User: A tryptophan in a helix is the landmark of this site on NADH-quinone oxidoreductase from Oceanithermus, and I have a 74-residue minibinder to go with it.

Target, possibly one domain of the protein: MEARMKQERLYDEDVYTVHPEDYRALCERLAAEGYDFPRAISGIDMGYGLRVTLQLTRMKDLAKVTVRTDVPYDNPVVPSVTDLWPGVEWYEREAYDMLGLRFEGHPDLRRILLEDEWALHPLLKRYDTGGYPVPGWEPKPWPDPEPWAPPPPPEPEETGEANEGGEAS

Starting binder: MKEAYARMTPAQRQMLLGFLLAAIENEPEDREFVLAVLEQAEEAVPDTEEGRPERERIRAYKERARELIREARQ

Here is the predicted structure of the unmutated complex.
């Protein structure tokens, strides 16, 4: 897991970027650590693949965490986490509807915003913002280093907190 | 997106706008794409008094995206 997970402190929260095979295990760990409020699951077409982003709050102390995982276009699958946080059921359907992300184990994965007759997932970058195919569109190469690759070692600094990082809120 | 947005219910539109807001908050590289999607949604809302609150809400999300883009270019 360590070689396939990047952990960094951004503003007022921890951000994990994790290999898709480790996404479920990380979510189970965070649930056990008391993160009980899913603020959102969102999806982004990164141009090389799809990114699933899960935002959690631990309501006891309002700590925030973000989990990211990237999947390829030709196998856009992550495990569902509806059993950990039932409140994500509609978020996962929304990501499926908009981007074609499949959440393995979801109890009822179907479109929630678009009608079933739609043949496309409209937030994919292969479509323009009007929903028409972009002529000649090609995916970007998969990133190197991988999205979950840890950054080079920094200068020594306090772990888990980046307040000196210039938060301006 | 314009045609899809036009056919959504108000509840579905609110869900989509929330999805897009989460995207602009979480991925700096896609803020301009999300801004373009929000422009399509705004074009789907009729220029009437009934549509004004929704157009204003979409414009607020667009301004949030522009603000985040400006901050990233600092």
């Amino acid at each position: 897991m360590e070689a396939r997970m990047k952990q960094e402190r951004l503003y007022d929260e921890d951000v994990y970027t994790v290999h898709p095979e480790d996404y479920r295990a990380l979510c189970e760990r965070l649930a056990a650590e008391g993160y009980d409020f899913p603020r959102a699951i969102s999806g982004i077409d990164m141009g090389y693949g799809l990114r699933v982003t899960l935002q959690l709050t631990r309501m006891k102390d309002l700590a925030k965490v973000t989990v990211r995982t990237d999947v390829p276009y030709d196998n856009p699958v992550v495990p569902s986490v509806t059993d950990l946080w039932p409140g994500v059921e509609w978020y996962e359907r929304e990501a499926y509807d908009m981007l074609g992300l499949r959440f393995e184990g979801h109890p009822d994965l179907r479109r929630i915003l678009l009608e079933d007759e739609w043949a496309l997932h409209p937030l994919l970058k292969r479509y323009d913002t009007g929903g028409y195919p972009v002529p000649g569109w090609e995916p970007k190469p998969w990133p190197d280093p991988e999205p979950w690759a840890p950054p080079p070692p920094p200068e020594p600094e306090e772990t888990g907190e980046a307040n000196e990082g210039g938060e301006a809120s | 997106m314009k045609e899809a947005y036009a056919r959504m219910t108000p509840a579905q539109r609110q869900m989509l706008l929330g999805f897009l807001l989460a995207a602009i908050e979480n991925e700096p590289e896609d803020r301009e794409f999300v801004l373009a999607v929000l422009e399509q949604a705004e074009e789907a809302v009729p220029d009437t008094e009934e549509g004004r609150p929704e157009r204003e809400r979409i414009r607020a999300y667009k301004e949030r995206a522009r603000e985040l883009i400006r901050e990233a270019r600092q």

How do we judge mutations?

Expert: Each design is compared with the baseline, the best design so far. All structures and outcomes here come from computed predictions, not measurements.

User: Would you expect M15L/A22V/F33K to help this binder engage the target?

Expert: Yes, it should help greatly, and this becomes the baseline. The starting binder has no reliable modelled placement. Now, in its second helix, Leu15 nestles against the target's Trp90, Tyr91, Glu94 and Ile112, while Val22 meets the strand residues Ser42 and Ile44. From the third helix, Lys33 hydrogen-bonds to the target's loop backbone at Pro122, Leu124 and Tyr127, which phenylalanine's ring cannot do. Any of these mutations could be responsible.

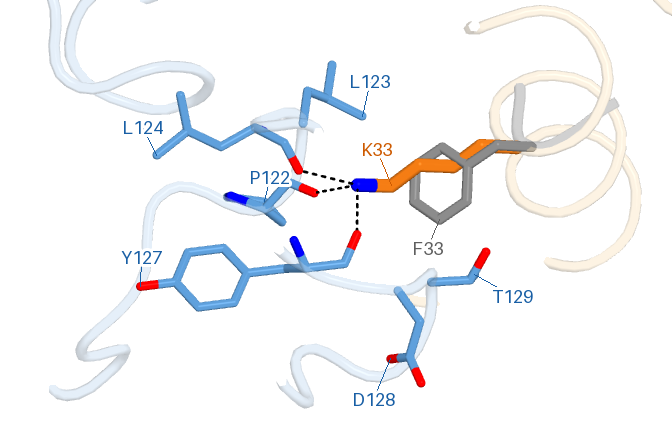
F33K near the target's Pro122, Leu124 and Tyr127, with the old binder overlaid on the new pose, the old side chain gray, the new one orange and target residues blue. Dashes in these pictures mark polar contacts in a single prediction; the text counts only contacts that most of the models share.

User: Is binding preserved, improved, or reduced following Q12Y/D30Y/Q40Y?

Expert: Sharply reduced, in the prediction, with no dependable pose left. The binder's Gln12 hydrogen-bonds to the backbone of the target's Ile112, and its Asp30 forms a salt bridge with the target's Lys125; its Gln40 is peripheral. Bulky, uncharged tyrosines may spoil those polar contacts.

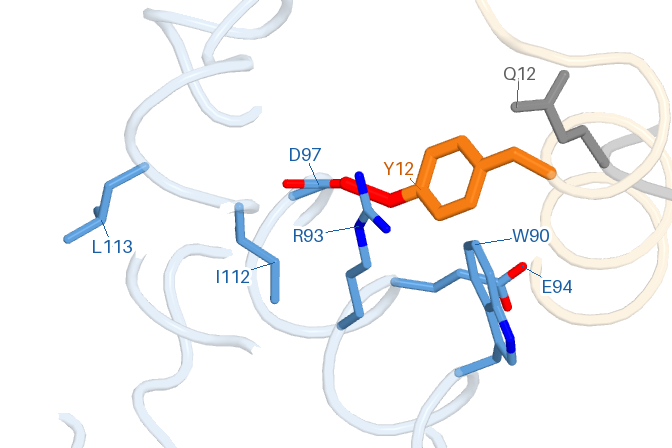
Q12Y beside the target's Trp90, Ile112 and Leu113.

User: What's A23L likely to do to binding?

Expert: Likely enhance it, so Leu23 joins the baseline. Alanine here in the second helix makes no consistent contact, whereas leucine reaches the target's Ile44. That hydrophobic pairing apparently outweighs the contacts lost by the binder's Phe19, Leu20 and Asn26.

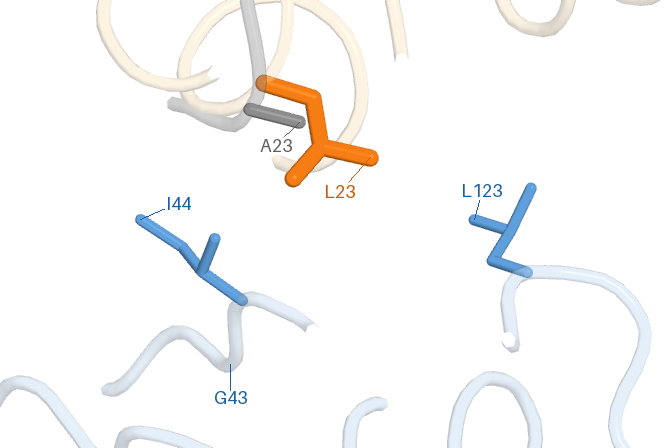
A23L with the target's Gly43, Ile44 and Leu123.

User: Would you expect L23W/E29W/K33H to help engagement?

Expert: No, it should hinder it badly. The binder's Trp23 touches more of the target, adding Asp45, Leu99 and Leu123. But its Trp29 trades a salt bridge with the target's Lys140 for contact with Met46, and His33 replaces lysine's hydrogen bonds with one to the target's Leu123 backbone. The binder's Leu15 also leaves Trp90. The added bulk seems a poor exchange for those interactions.

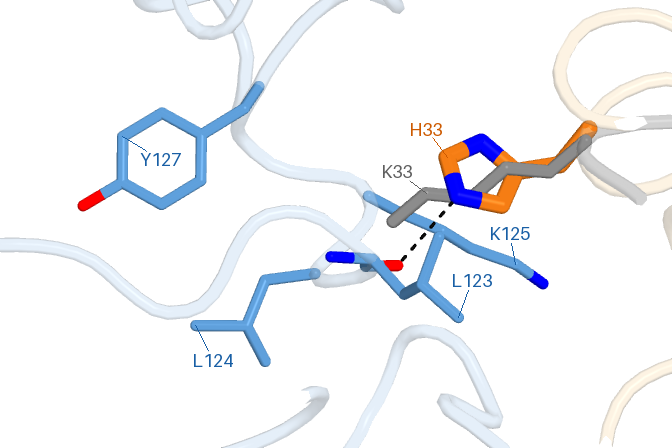
K33H near the target's Leu123, Leu124 and Lys125, with the old binder overlaid on the new pose.

User: Does L16F/D30G/K33I preserve, improve, or reduce binding?

Expert: Predicted binding falls steeply, and the binder has no clear placement. Phenylalanine enlarges a leucine that rests against the target's Leu113. Glycine removes the salt bridge to the target's Lys125 and may loosen the helix, while isoleucine's side chain cannot hydrogen-bond to the loop. Their separate costs are unknown.

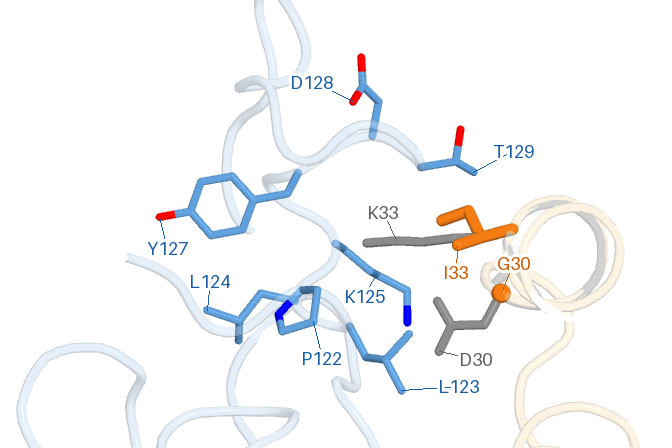
K33I and D30G overlaid on the earlier pose, near the target's Pro122, Leu124, Lys125 and Tyr127.

User: What's F19Q/L21Y/A36R likely to do?

Expert: Likely enhance binding, and all three mutations enter the baseline. The binder's Phe19 lies against the target's Gly43, Glu94, Met98, Leu99 and Leu123. Gln19 gives up much of that but hydrogen-bonds to the Gly43 backbone and still touches Glu94. Position 21 has no lasting target contact either way, and Arg36 only grazes the target's Thr129, where alanine sat snugly. The binder's Leu20 regains Leu123, and its Val37 reaches Thr129. The new hydrogen bond is a plausible contributor, though it is not isolated.

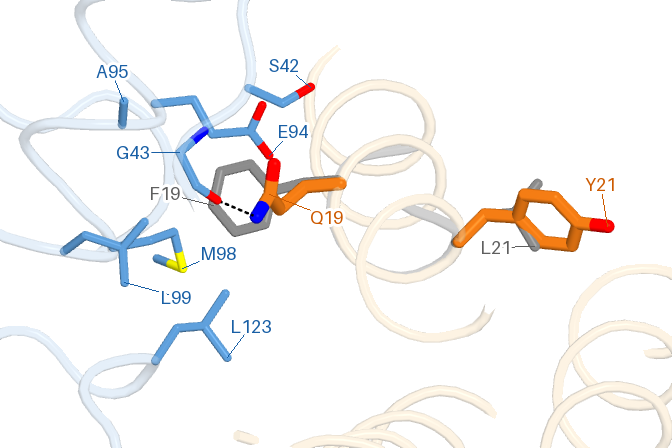
F19Q and L21Y, with the target's Gly43, Glu94, Met98 and Leu123.

User: Would you expect L15M/L20K/D30G to help?

Expert: No, it should hurt severely, and no convincing complex emerges. Flexible methionine replaces the leucine against the target's Trp90, lysine puts a charge where Leu20 meets the hydrophobic Leu123, and glycine again removes the acid paired with Lys125. Each is a plausible liability.

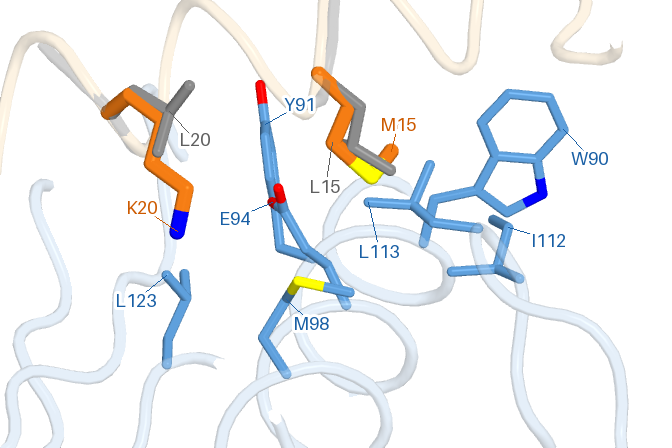
L15M and L20K overlaid on the earlier pose, near the target's Trp90, Tyr91, Ile112 and Leu123.

User: Is binding preserved, improved, or reduced following Q12D/Q19F/E29D?

Expert: Greatly reduced, as modelled, with the placement now uncertain. Neither Asp12 nor Phe19 can donate glutamine's side-chain hydrogen bond, and Asp29 keeps its charge but may fall short of the target's Lys140. Earlier baselines accommodate Phe19, so it is unlikely to be the whole explanation.

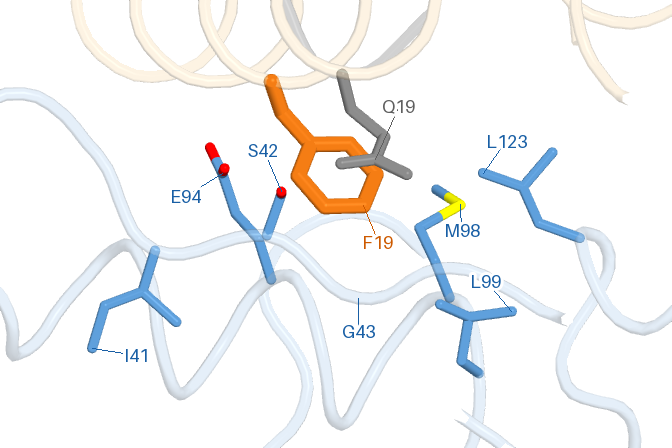
Q19F among the target's Gly43, Glu94, Met98 and Leu99.

User: What's Q19R/E29Q/K33E likely to do to binding?

Expert: Likely diminish it drastically, leaving no trustworthy pose. Arginine is longer than the glutamine bonded to the target's Gly43, and Gln29 lacks the charge that pairs with Lys140. Glu33 offers an acid to a loop whose backbone oxygens probably favor a hydrogen-bond donor.

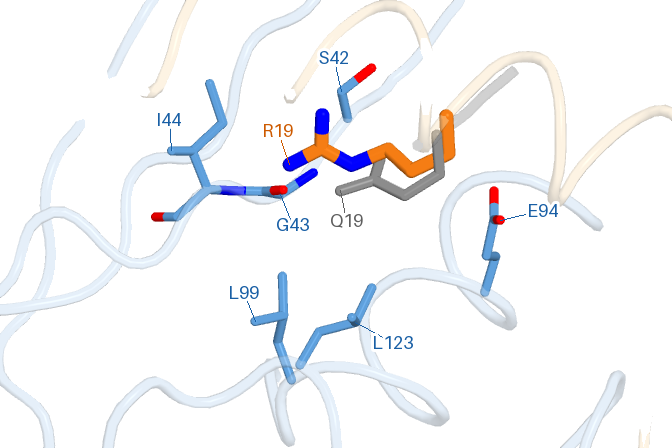
Q19R overlaid on the earlier pose, near the target's Ser42, Gly43 and Glu94.

User: Would you expect R7K/A11V/E27R to help the binder engage?

Expert: No, it should be a major setback, with no settled binding mode. Arg7, in the binder's first helix, forms a salt bridge with the target's Glu115, and lysine keeps that charge. Valine adds branching where Ala11 meets the target's Trp90. Glu27, in a binder loop, pairs with the target's Lys125, so arginine could introduce repulsion. That reversal is a natural suspect, but it is not tested alone.

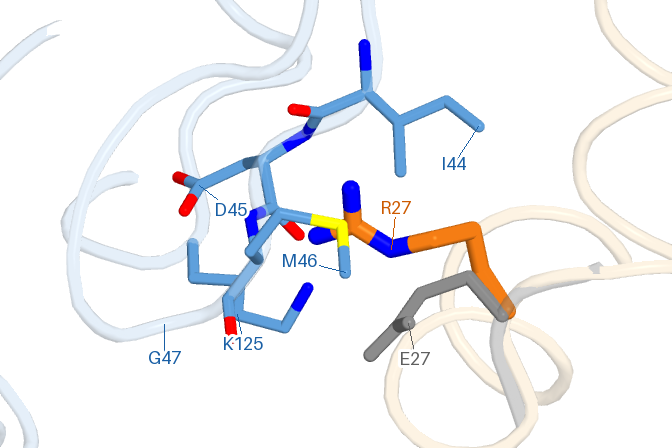
E27R overlaid on the earlier pose, near the target's Ile44, Met46 and Lys125.

User: Does V22R leave binding preserved, improved, or reduced?

Expert: Reduced, according to the prediction. Valine sits against the target's Ser42 and Ile44. Arginine hydrogen-bonds to Ser42 and reaches Ala40, but leaves Ile44. The binder's Gln19 also gains a hydrogen bond to Ser42, yet its Leu20 loses Leu123 and its Glu27 loses the salt bridge to Lys125. A compact hydrophobic side chain seems to seat the helix better.

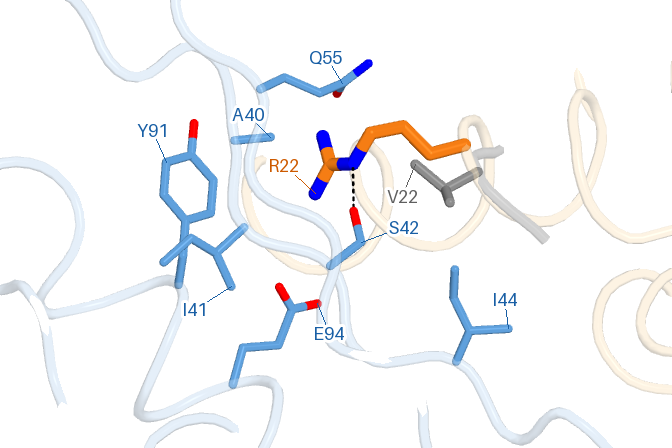
V22R beside the target's Ala40, Ser42 and Ile44.

User: What's A11E likely to do?

Expert: Likely little or nothing, so the baseline keeps alanine. Both side chains touch the target's Trp90, and glutamate gains no new partner. This position early in the second helix may leave room for the charge to face solvent.

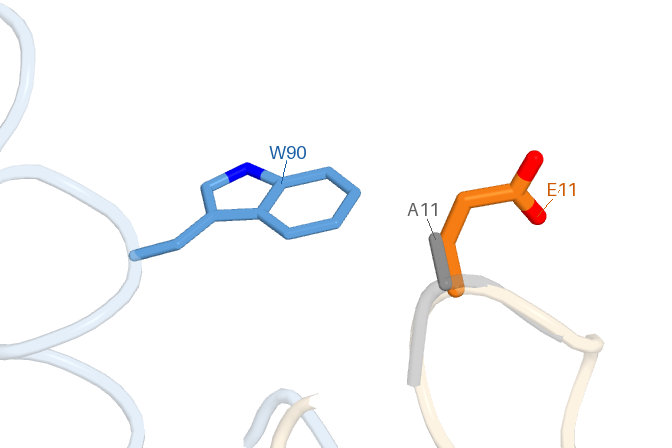
A11E next to the target's Trp90.

User: Would you expect L16M/E29V/K33I to help?

Expert: No, it should hinder engagement heavily, and the model cannot place the binder with confidence. Methionine keeps a hydrophobic side chain for the target's Leu113. However, Val29 cannot form the salt bridge to Lys140, nor Ile33 the hydrogen bonds to the loop, so those losses seem likelier causes.

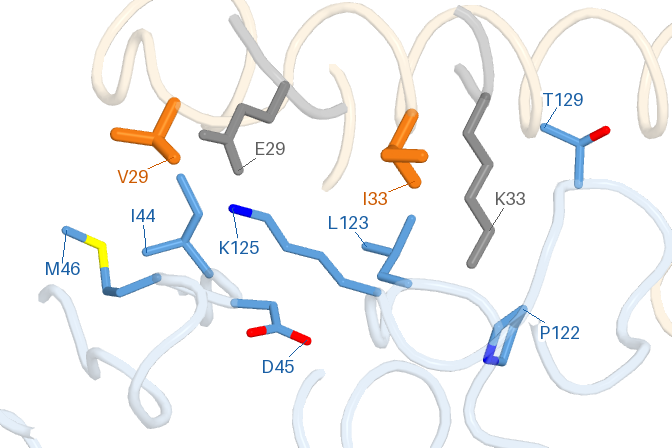
K33I and E29V, with the target's Met46, Pro122, Leu123 and Lys125.

User: Is binding preserved, improved, or reduced following Q19L/E29R/K33I?

Expert: Predicted binding is much reduced, again without a credible pose. The hydrocarbon side chains of Leu19 and Ile33 cannot hydrogen-bond to the target's backbone, and Arg29 reverses the charge facing its Lys125 and Lys140.

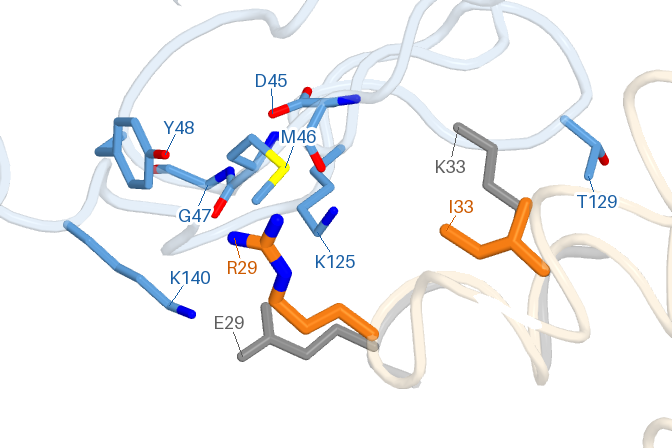
K33I and E29R overlaid on the earlier pose, near the target's Lys125, Thr129 and Lys140.

User: What's E29R alone likely to do to binding?

Expert: Likely diminish it severely, since this single mutation leaves no reliable pose. The binder's Glu29 lies against the target's Lys125 and forms a salt bridge with Lys140, and arginine presumably repels both. This could suffice to explain the previous design too. Every design that replaces Glu29 fares far worse, even with aspartate, suggesting that reach may matter alongside charge, though only arginine is tested alone.

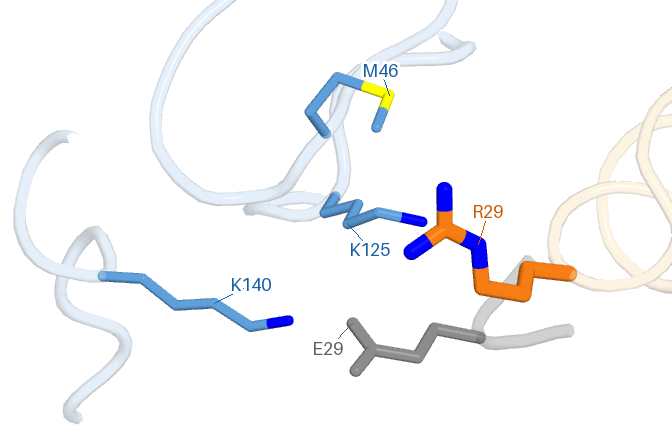
E29R near the target's Met46, Lys125 and Lys140.

User: Which design comes out best, and what does this target want?

Expert: The best carries M15L/F19Q/L21Y/A22V/A23L/F33K/A36R. It ranks far above the start and has a confidently predicted interface.

Final binder: MKEAYARMTPAQRQLLLGQLYVLIENEPEDREKVLRVLEQAEEAVPDTEEGRPERERIRAYKERARELIREARQ

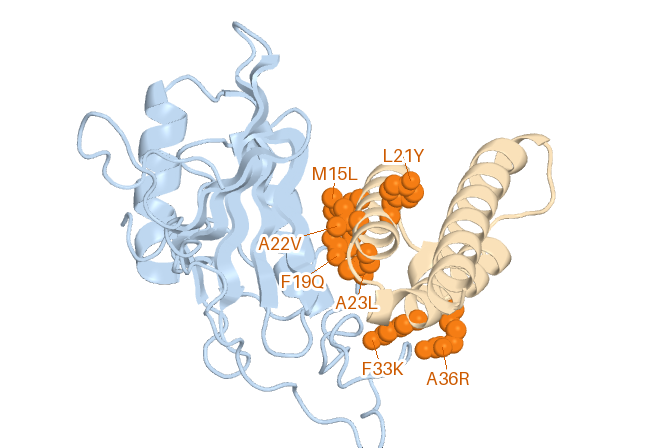
The whole final complex, with the target pale blue, the binder pale orange and side chains that differ from the start as orange spheres.

The predictions favor moderately sized hydrophobic residues along the binder's second helix: Leu15 against the target's Trp90 and Tyr91, Leu16 against Leu113, Leu20 against Leu123, and Val22 and Leu23 against Ile44. They favor hydrogen-bond donors facing the target's backbone, with Gln12 at Ile112, Gln19 at Gly43 and Lys33 at the loop from Pro122 to Tyr127. They also favor complementary charges: the binder's Glu27 and Asp30 for Lys125, Glu29 for Lys140, and Arg7 for Glu115. Binder position 11 tolerates alanine or glutamate.

The clearest things to avoid are arginine at binder positions 22 and 29. More tentatively, because the evidence comes from combined mutations, avoid replacing Lys33, removing the other acids near the target's Lys125, or swapping the polar contacts for bulky aromatics.